# Side-chain changes in a minibinder against a tautomerase-like protein

The target is a 4-oxalocrotonate tautomerase-like domain-containing protein from Eubacteriales, possibly just one domain of it. Its site combines the exposed edge of a β-strand with the largely hydrophobic face of a neighbouring helix.

Target sequence: MPMINFDGPVLTIDQKRSLIHGMSQAASQALGIPMAAFTVTLDEHDYSNMGIGGEVLTESVYWGKYKELKD

Starting binder, 90 residues: MSEEELLRDFEEIAKRRIPGPDTPAGKKNVEALVEVFKVLLKVLGGGNPDKLNFIKLEFSFTDPESGEFVVLALDFFKVVPEIHKLAAKQ

Here is the predicted structure of the unmutated complex.
């Protein structure tokens, strides 16, 4: 079963629609696999589910820098 | 960095990760990664490479011509690069 698995940020519903359709279409055209055969997963990660150096990201010394990158 | 520069860099990374990138099958696999990456850049970054943030992208499929199961995976840590830079200095 052809699959596209994405791990990334929290998305708006419009972003989800665009990614699911656009990625499936691009992969289908390149690989010669029918678009209807693709399964897509969008694994959204809240920053409180991320850690670095053994600390939760939102509680780490790096959080200020990380918020700036997101902007 | 420019969009063209990012796409060129991404294509080179894809070619290094894909077995046989110059074979007909490998060319399709590289194209699939590049074209999907373009969709990510548009949807997540609005065309601005500095705004692009995702963690991982993975394709898995059965090649319709060979019947082989293929997994194409790329880790992209744009969301974390400043954190890694700061950690490396300590």
């Amino acid at each position: 079963m052809p699959m596209i698995n994405f791990d990334g940020p929290v998305l708006t519903i419009d972003q989800k629609r665009s990614l699911i359709h656009g990625m499936s279409q691009a992969a289908s055209q390149a690989l010669g696999i029918p678009m209807a055969a693709f399964t897509v997963t969008l694994d959204e990660h809240d920053y409180s589910n991320m850690g670095i150096g053994g600390e939760v990201l939102t509680e780490s010394v790096y959080w200020g820098k990380y918020k700036e990158l997101k902007d | 960095m420019s969009e063209e520069e990012l796409l060129r860099d991404f294509e080179e990374i894809a070619k290094r990760r894909i077995p046989g990138p110059d074979t007909p099958a490998g060319k399709k696999n590289v194209e699939a990664l590049v074209e999907v990456f373009k969709v990510l850049l548009k949807v997540l970054g609005g065309g601005n490479p500095d705004k692009l943030n995702f963690i991982k992208l993975e394709f898995s499929f059965t090649d319709p011509e060979s019947g082989e199961f293929v997994v194409l995976a790329l880790d992209f840590f744009k969301v974390v690069p400043e954190i890694h830079k700061l950690a490396a200095k300590q």

Every structure and outcome here is computed, and nothing rests on a binding measurement.

At the start, the binder's strand pairs with the target's through backbone hydrogen bonds to target Met3, Asn5 and Asp7. The binder's second helix lays Val36, Val39, Leu40 and Val43 along the target helix carrying Leu19 and Met23. Each step modifies the current lead, the best design so far, and is judged against it.

## Step 1: F59I

F59I gives a predicted gain. This binder strand position rests against target Ile4 with either side chain. Nearby, binder Leu57 now reaches target Met23, while Leu40 leaves target Leu19 and Glu58 loses its side-chain hydrogen bond to target Asn5. Isoleucine is β-branched, suits strands and may let this one settle more snugly. The change is carried forward.

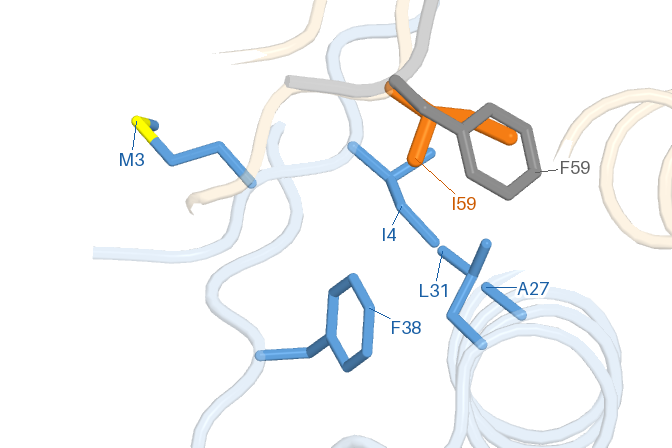
F59I with target Met3, Ile4, Ala27, Leu31 and Phe38, showing the old side chain in gray, the new in orange and target residues in blue. Only one of the repeated predictions is pictured each time, with dashes for its possible hydrogen bonds; the discussion ignores those that don't recur across predictions.

## Step 2: P64N + F76Y

P64N + F76Y leaves predicted binding about the same and is not kept. Binder Pro64 leans on target Ile33, a contact asparagine fails to hold, while position 76 has no lasting contact either way. The loop contact appears dispensable.

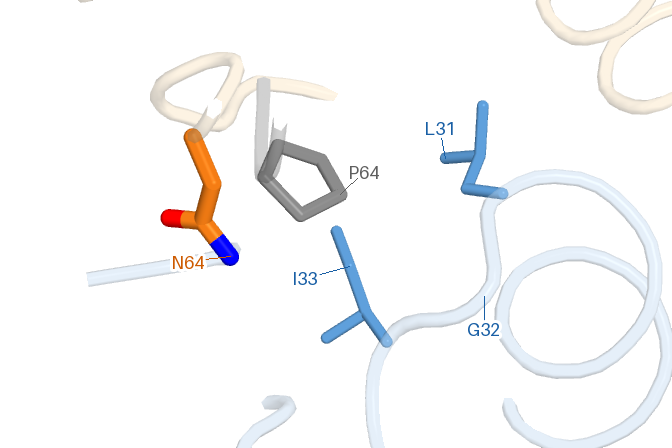
P64N beside target Leu31, Gly32 and Ile33.

## Step 3: N29I + F76W

N29I + F76W is a poorer predicted binder and is dropped. Binder position 29 only grazes target Leu31 before and after, and position 76 stays off the target. Elsewhere, binder Glu58 regains its bond to target Asn5, but Leu57 loses target Phe6 and Met23. The harm seems indirect and cannot be assigned to either change.

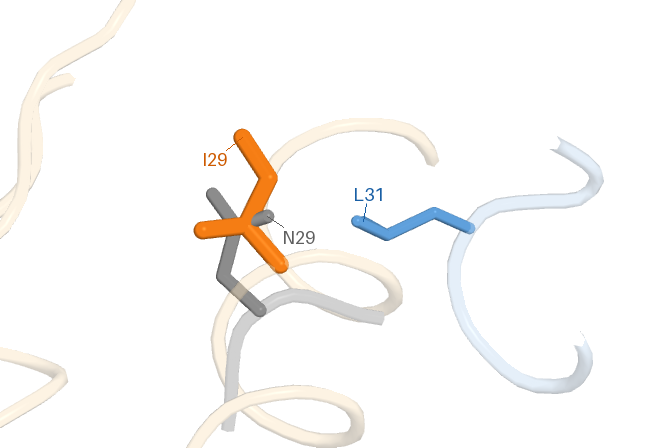
N29I near target Leu31.

## Step 4: K51P + N53L

K51P + N53L is predicted to be neutral, so the lead stands. Binder Lys51 had hydrogen-bonded to the backbone of target Asp71; proline instead sits against target Tyr66, Leu69 and Lys70. Leucine at 53 gives up asparagine's hydrogen bond to target Tyr47 and its packing with Pro9 and Leu69. New nonpolar contacts may offset the lost ones.

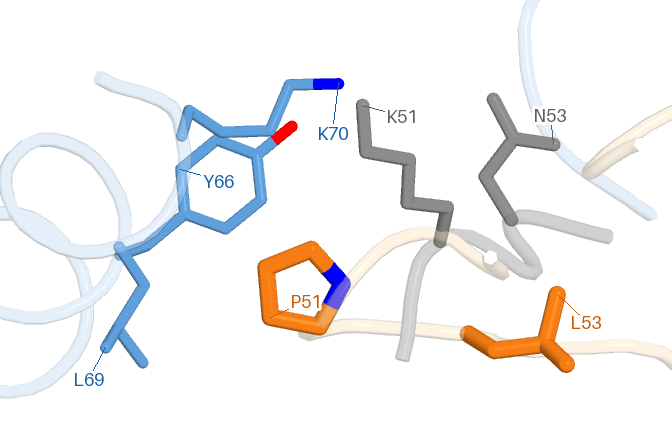
K51P + N53L with target Tyr66, Leu69 and Lys70, the old binder overlaid on the new pose.

## Step 5: V43Y + K51V

V43Y + K51V makes no appreciable predicted difference and is set aside. Binder Tyr43 keeps valine's contacts with target Ser18 and Leu19, and meets Gln15 through a backbone hydrogen bond. Position 51 trades target Asp71 for Pro9. The whole binder shifts, perhaps to accommodate the ring.

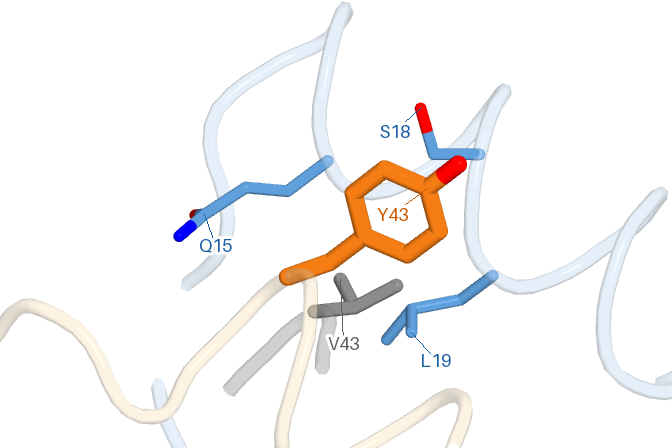
V43Y against target Gln15, Ser18 and Leu19.

## Step 6: L52V + F54I

With L52V + F54I, modelled binding stays level and the lead is unchanged. Binder Ile54 touches target Phe6 as phenylalanine did, and shortening residue 52 removes only a glancing contact with target Leu69. In this arrangement, an aliphatic side chain seems sufficient at 54.

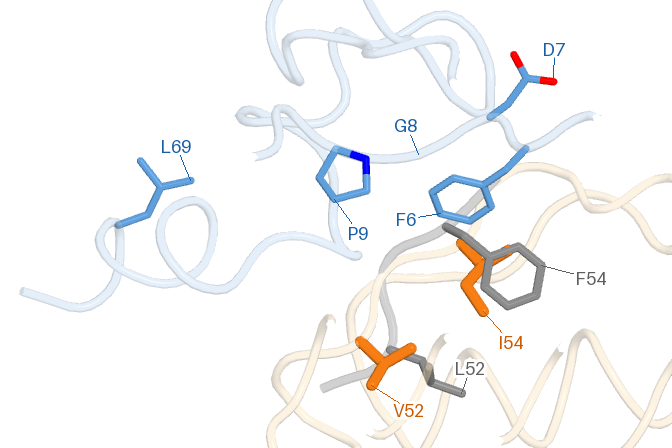
L52V + F54I with target Phe6, Asp7, Gly8, Pro9 and Leu69.

## Step 7: F76Y

F76Y alone is expected neither to help nor to hurt, and is not kept. Neither ring on the binder's fourth helix engages the target steadily, so the added hydroxyl finds no partner there.

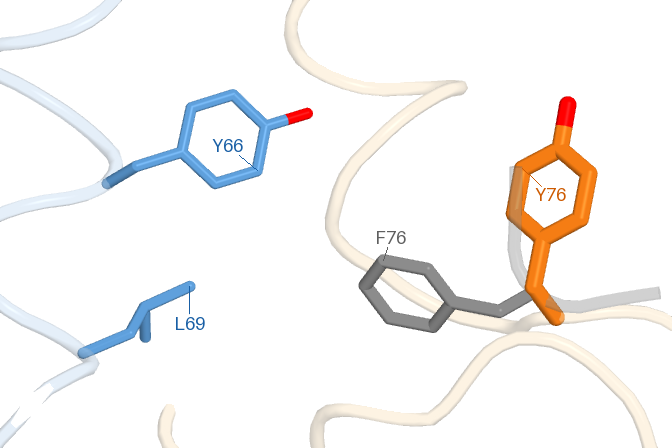
F76Y with target Tyr66 and Leu69.

## Step 8: L52F + F54I

L52F + F54I is about as likely to bind, by the model, as the current lead, which stays. Binder Ile54 again holds target Phe6, while Phe52 loses leucine's faint touch on target Leu69. Neither a smaller nor a larger side chain has given position 52 an interface role.

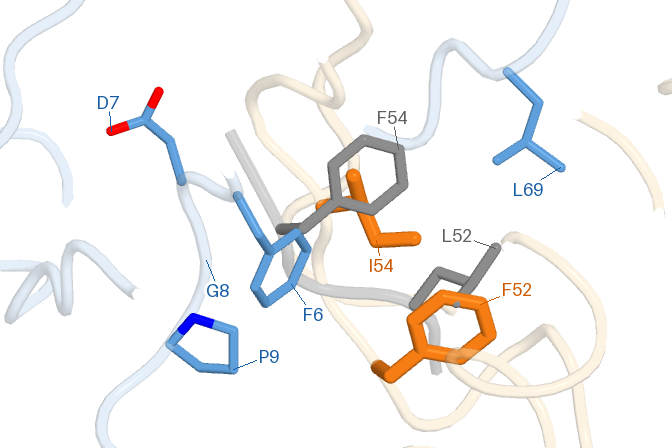
L52F + F54I with target Phe6, Asp7, Gly8, Pro9 and Leu69.

## Step 9: K56N

K56N has little predicted effect and is not carried forward. Binder residue 56 keeps its backbone hydrogen bond to target Asp7, and asparagine adds some packing against that residue. Strand pairing uses main-chain atoms, which probably explains the tolerance.

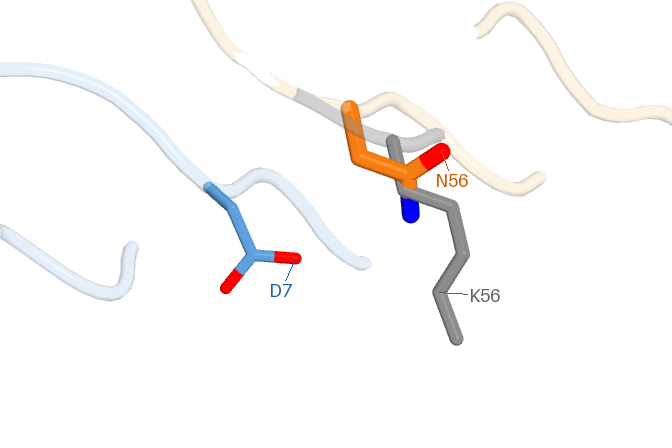
K56N beside target Asp7.

## Step 10: L6V + N29I

L6V + N29I is predicted to boost binding and becomes the current lead. Binder position 6 has no lasting target contact in either form, and Ile29 merely brushes target Leu31, as asparagine did. The differences lie elsewhere. Binder Leu44 gains target Gln15 and Leu19, and Phe54 moves from target Phe6 to Tyr47, while Ile55 loses its backbone bond to target Asp7.

Altered packing within the binder may be responsible. N29I also appeared in the predicted loss of step 3, so its partner matters, but neither change has been tested alone.

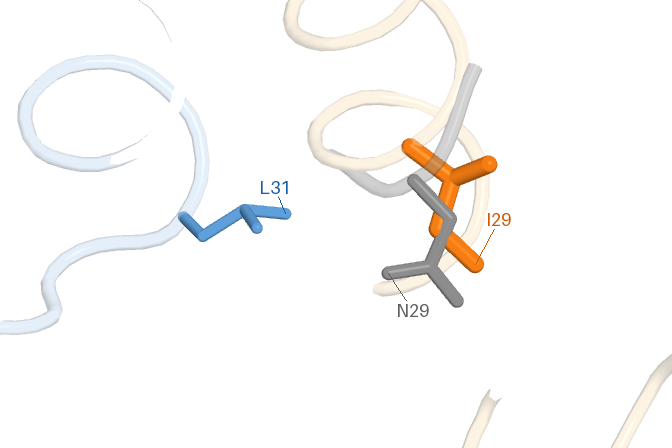
N29I next to target Leu31.

## Step 11: N53K + F61Y

N53K + F61Y is a better predicted binder and takes over as the current lead. Binder Lys53 gives up asparagine's contact with target Tyr66, while Tyr61 occupies the same patch as phenylalanine, formed by target Pro2, Leu31 and Ile33. Binder Leu40 picks up target Met23, Leu44 adds target Leu11, and Phe54 exchanges target Met50 for Ile52. Better hydrophobic seating is a plausible cause, though the credit cannot be divided between the changes.

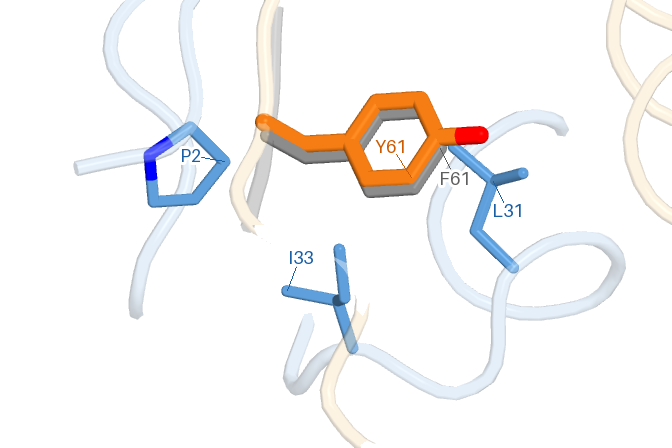
F61Y against target Pro2, Leu31 and Ile33.

## Step 12: E58W

E58W brings no predicted gain or loss, and glutamate stays. The binder's backbone bond to target Asn5 persists, and tryptophan also lies against that residue. Covering a polar side chain with a large ring probably offers little.

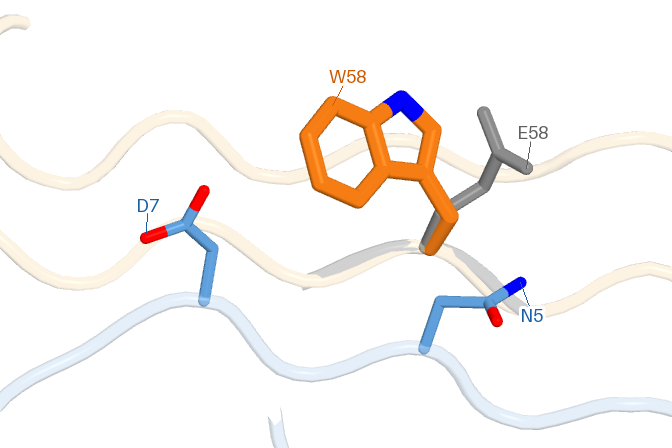
E58W with target Asn5 and Asp7.

## Step 13: L44T + D50I

L44T + D50I is expected to hurt and is dropped. Binder Leu44 nestles among target Phe6, Leu11, Gln15 and Leu19, whereas the shorter, more polar threonine reaches only Leu19. Binder Ile50 makes firmer contact with target Leu69 than aspartate did. Underfilling the hydrophobic pocket at 44 is the likelier cause, although that change is not isolated.

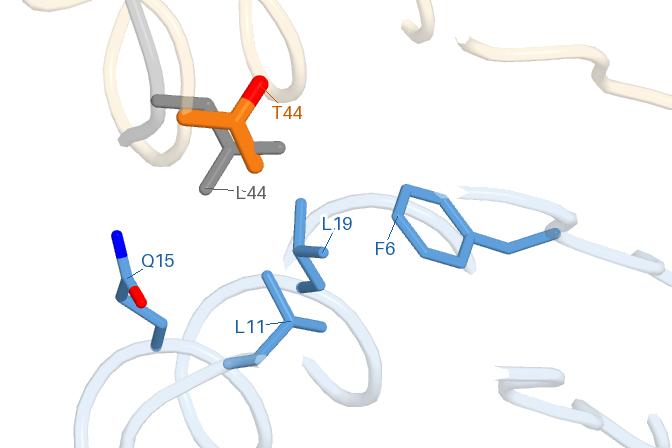
L44T among target Phe6, Leu11, Gln15 and Leu19.

## Step 14: E35L

Predicted binding holds steady with E35L, so it is not kept. Binder Glu35 scarcely reaches target Ala26, while leucine contacts both Ala26 and Gln29. This extra packing may be too exposed to contribute much.

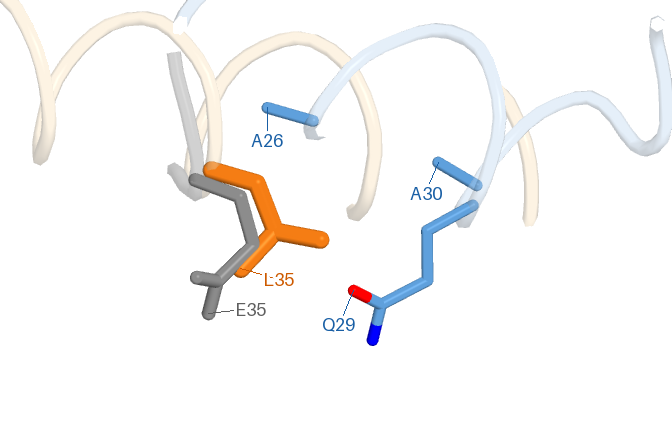
E35L beside target Ala26, Gln29 and Ala30.

## Step 15: K28L + F54R

K28L + F54R produces a large predicted loss and is discarded. Binder position 28 skims target Ala30 and Leu31 with either residue. Binder Phe54, however, sits in a cluster of target Tyr47, Ile52, Leu57, Tyr62 and Tyr66. Arginine hydrogen-bonds to Tyr47 but retains packing only with Tyr47 and Tyr66. A flexible, charged side chain is probably a poor replacement for a ring in these aromatic and aliphatic surroundings.

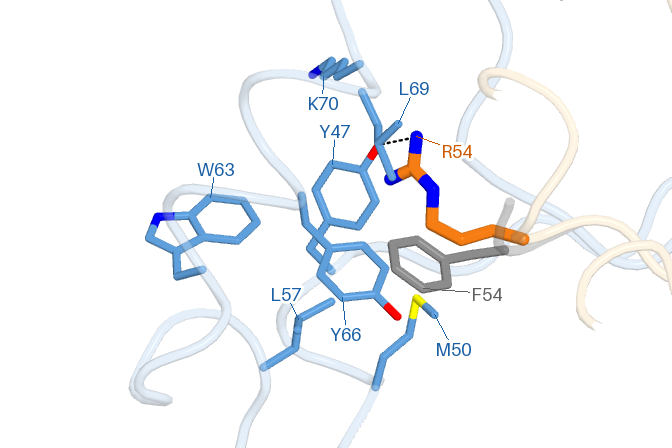
F54R with target Tyr47, Met50, Leu57, Trp63, Tyr66, Leu69 and Lys70.

## Step 16: F54R + I55L

F54R + I55L is predicted to diminish binding, and the lead stands. Binder Leu55 preserves isoleucine's contacts with target Phe6 and Pro9, while Arg54 leaves most of the cluster and touches only target Met50 and Tyr66. Arginine is the common suspect in this step and the previous one, though the contacts do not clearly explain why this loss is smaller.

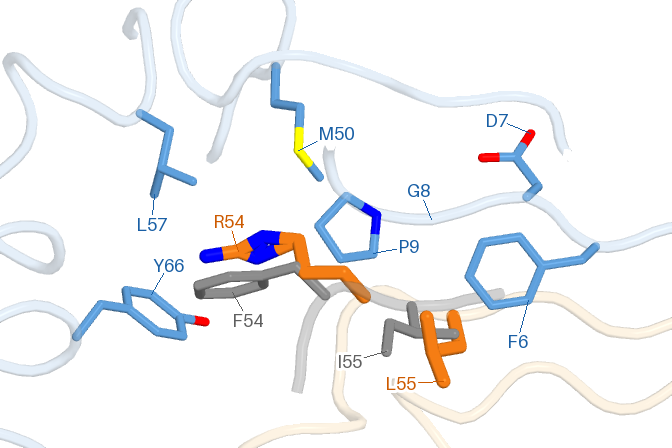
F54R + I55L with target Phe6 through Pro9, Met50, Leu57 and Tyr66.

## Step 17: D50K

D50K comes out even in predicted binding and is not adopted. Binder Asp50 lightly touches target Tyr66 and Leu69; lysine rests on Leu69, with packing gained and lost elsewhere. Tolerance of the reversal suggests that charge matters little here.

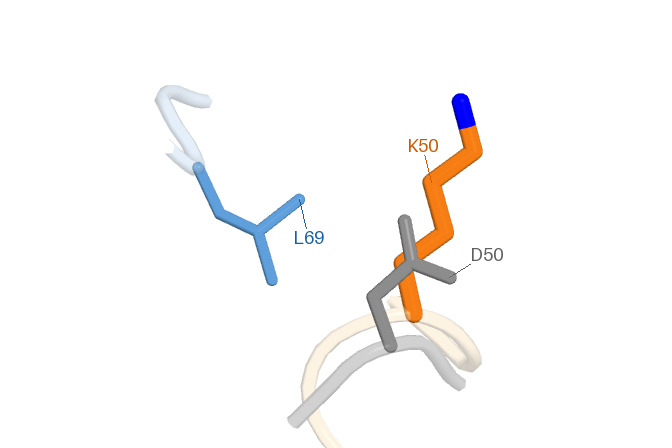
D50K near target Leu69.

## The resulting design

The best design is that of step 11, carrying L6V + N29I + N53K + F59I + F61Y. It is a far better predicted binder than the start, and its interface is modelled with confidence.

Final sequence: MSEEEVLRDFEEIAKRRIPGPDTPAGKKIVEALVEVFKVLLKVLGGGNPDKLKFIKLEISYTDPESGEFVVLALDFFKVVPEIHKLAAKQ

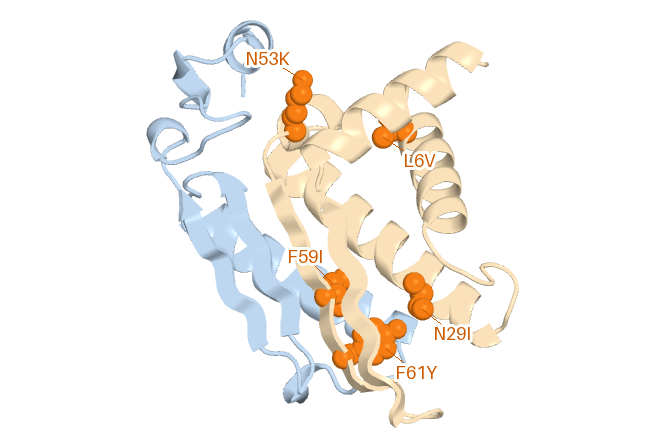
The whole final complex, with the target pale blue, the binder pale orange and side chains that differ from the start as orange spheres.

## What this target wants from a binder

The predictions favor a binder strand whose residues 56, 58 and 60 pair through the backbone with target Asp7, Asn5 and Met3. Positions 56 and 58 tolerate the substitutions tried. The intervening side chains supply hydrophobic packing: Ile55 on target Phe6 and Pro9, Leu57 on target Phe6 and Met23, and isoleucine in preference to phenylalanine at 59, on target Ile4. An aromatic ring at 61 covers target Pro2, Leu31 and Ile33.

They also favor an aliphatic helix face at binder positions 36, 39, 40, 43 and 44, with leucine at 44 filling the pocket around target Leu11 and Leu19. At binder 54 they favor phenylalanine, set among target Tyr47, Ile52, Leu57, Tyr62 and Tyr66.

The main things to avoid, judging from paired changes, are arginine at 54 and a small polar residue at 44, with tryptophan at 76 also suspect. Extra contact at 35, 50 or 58 brings no predicted benefit by itself. Positions with little target contact, such as 6 and 29, still deserve attention, since they may influence how the main hydrophobic side chains are seated.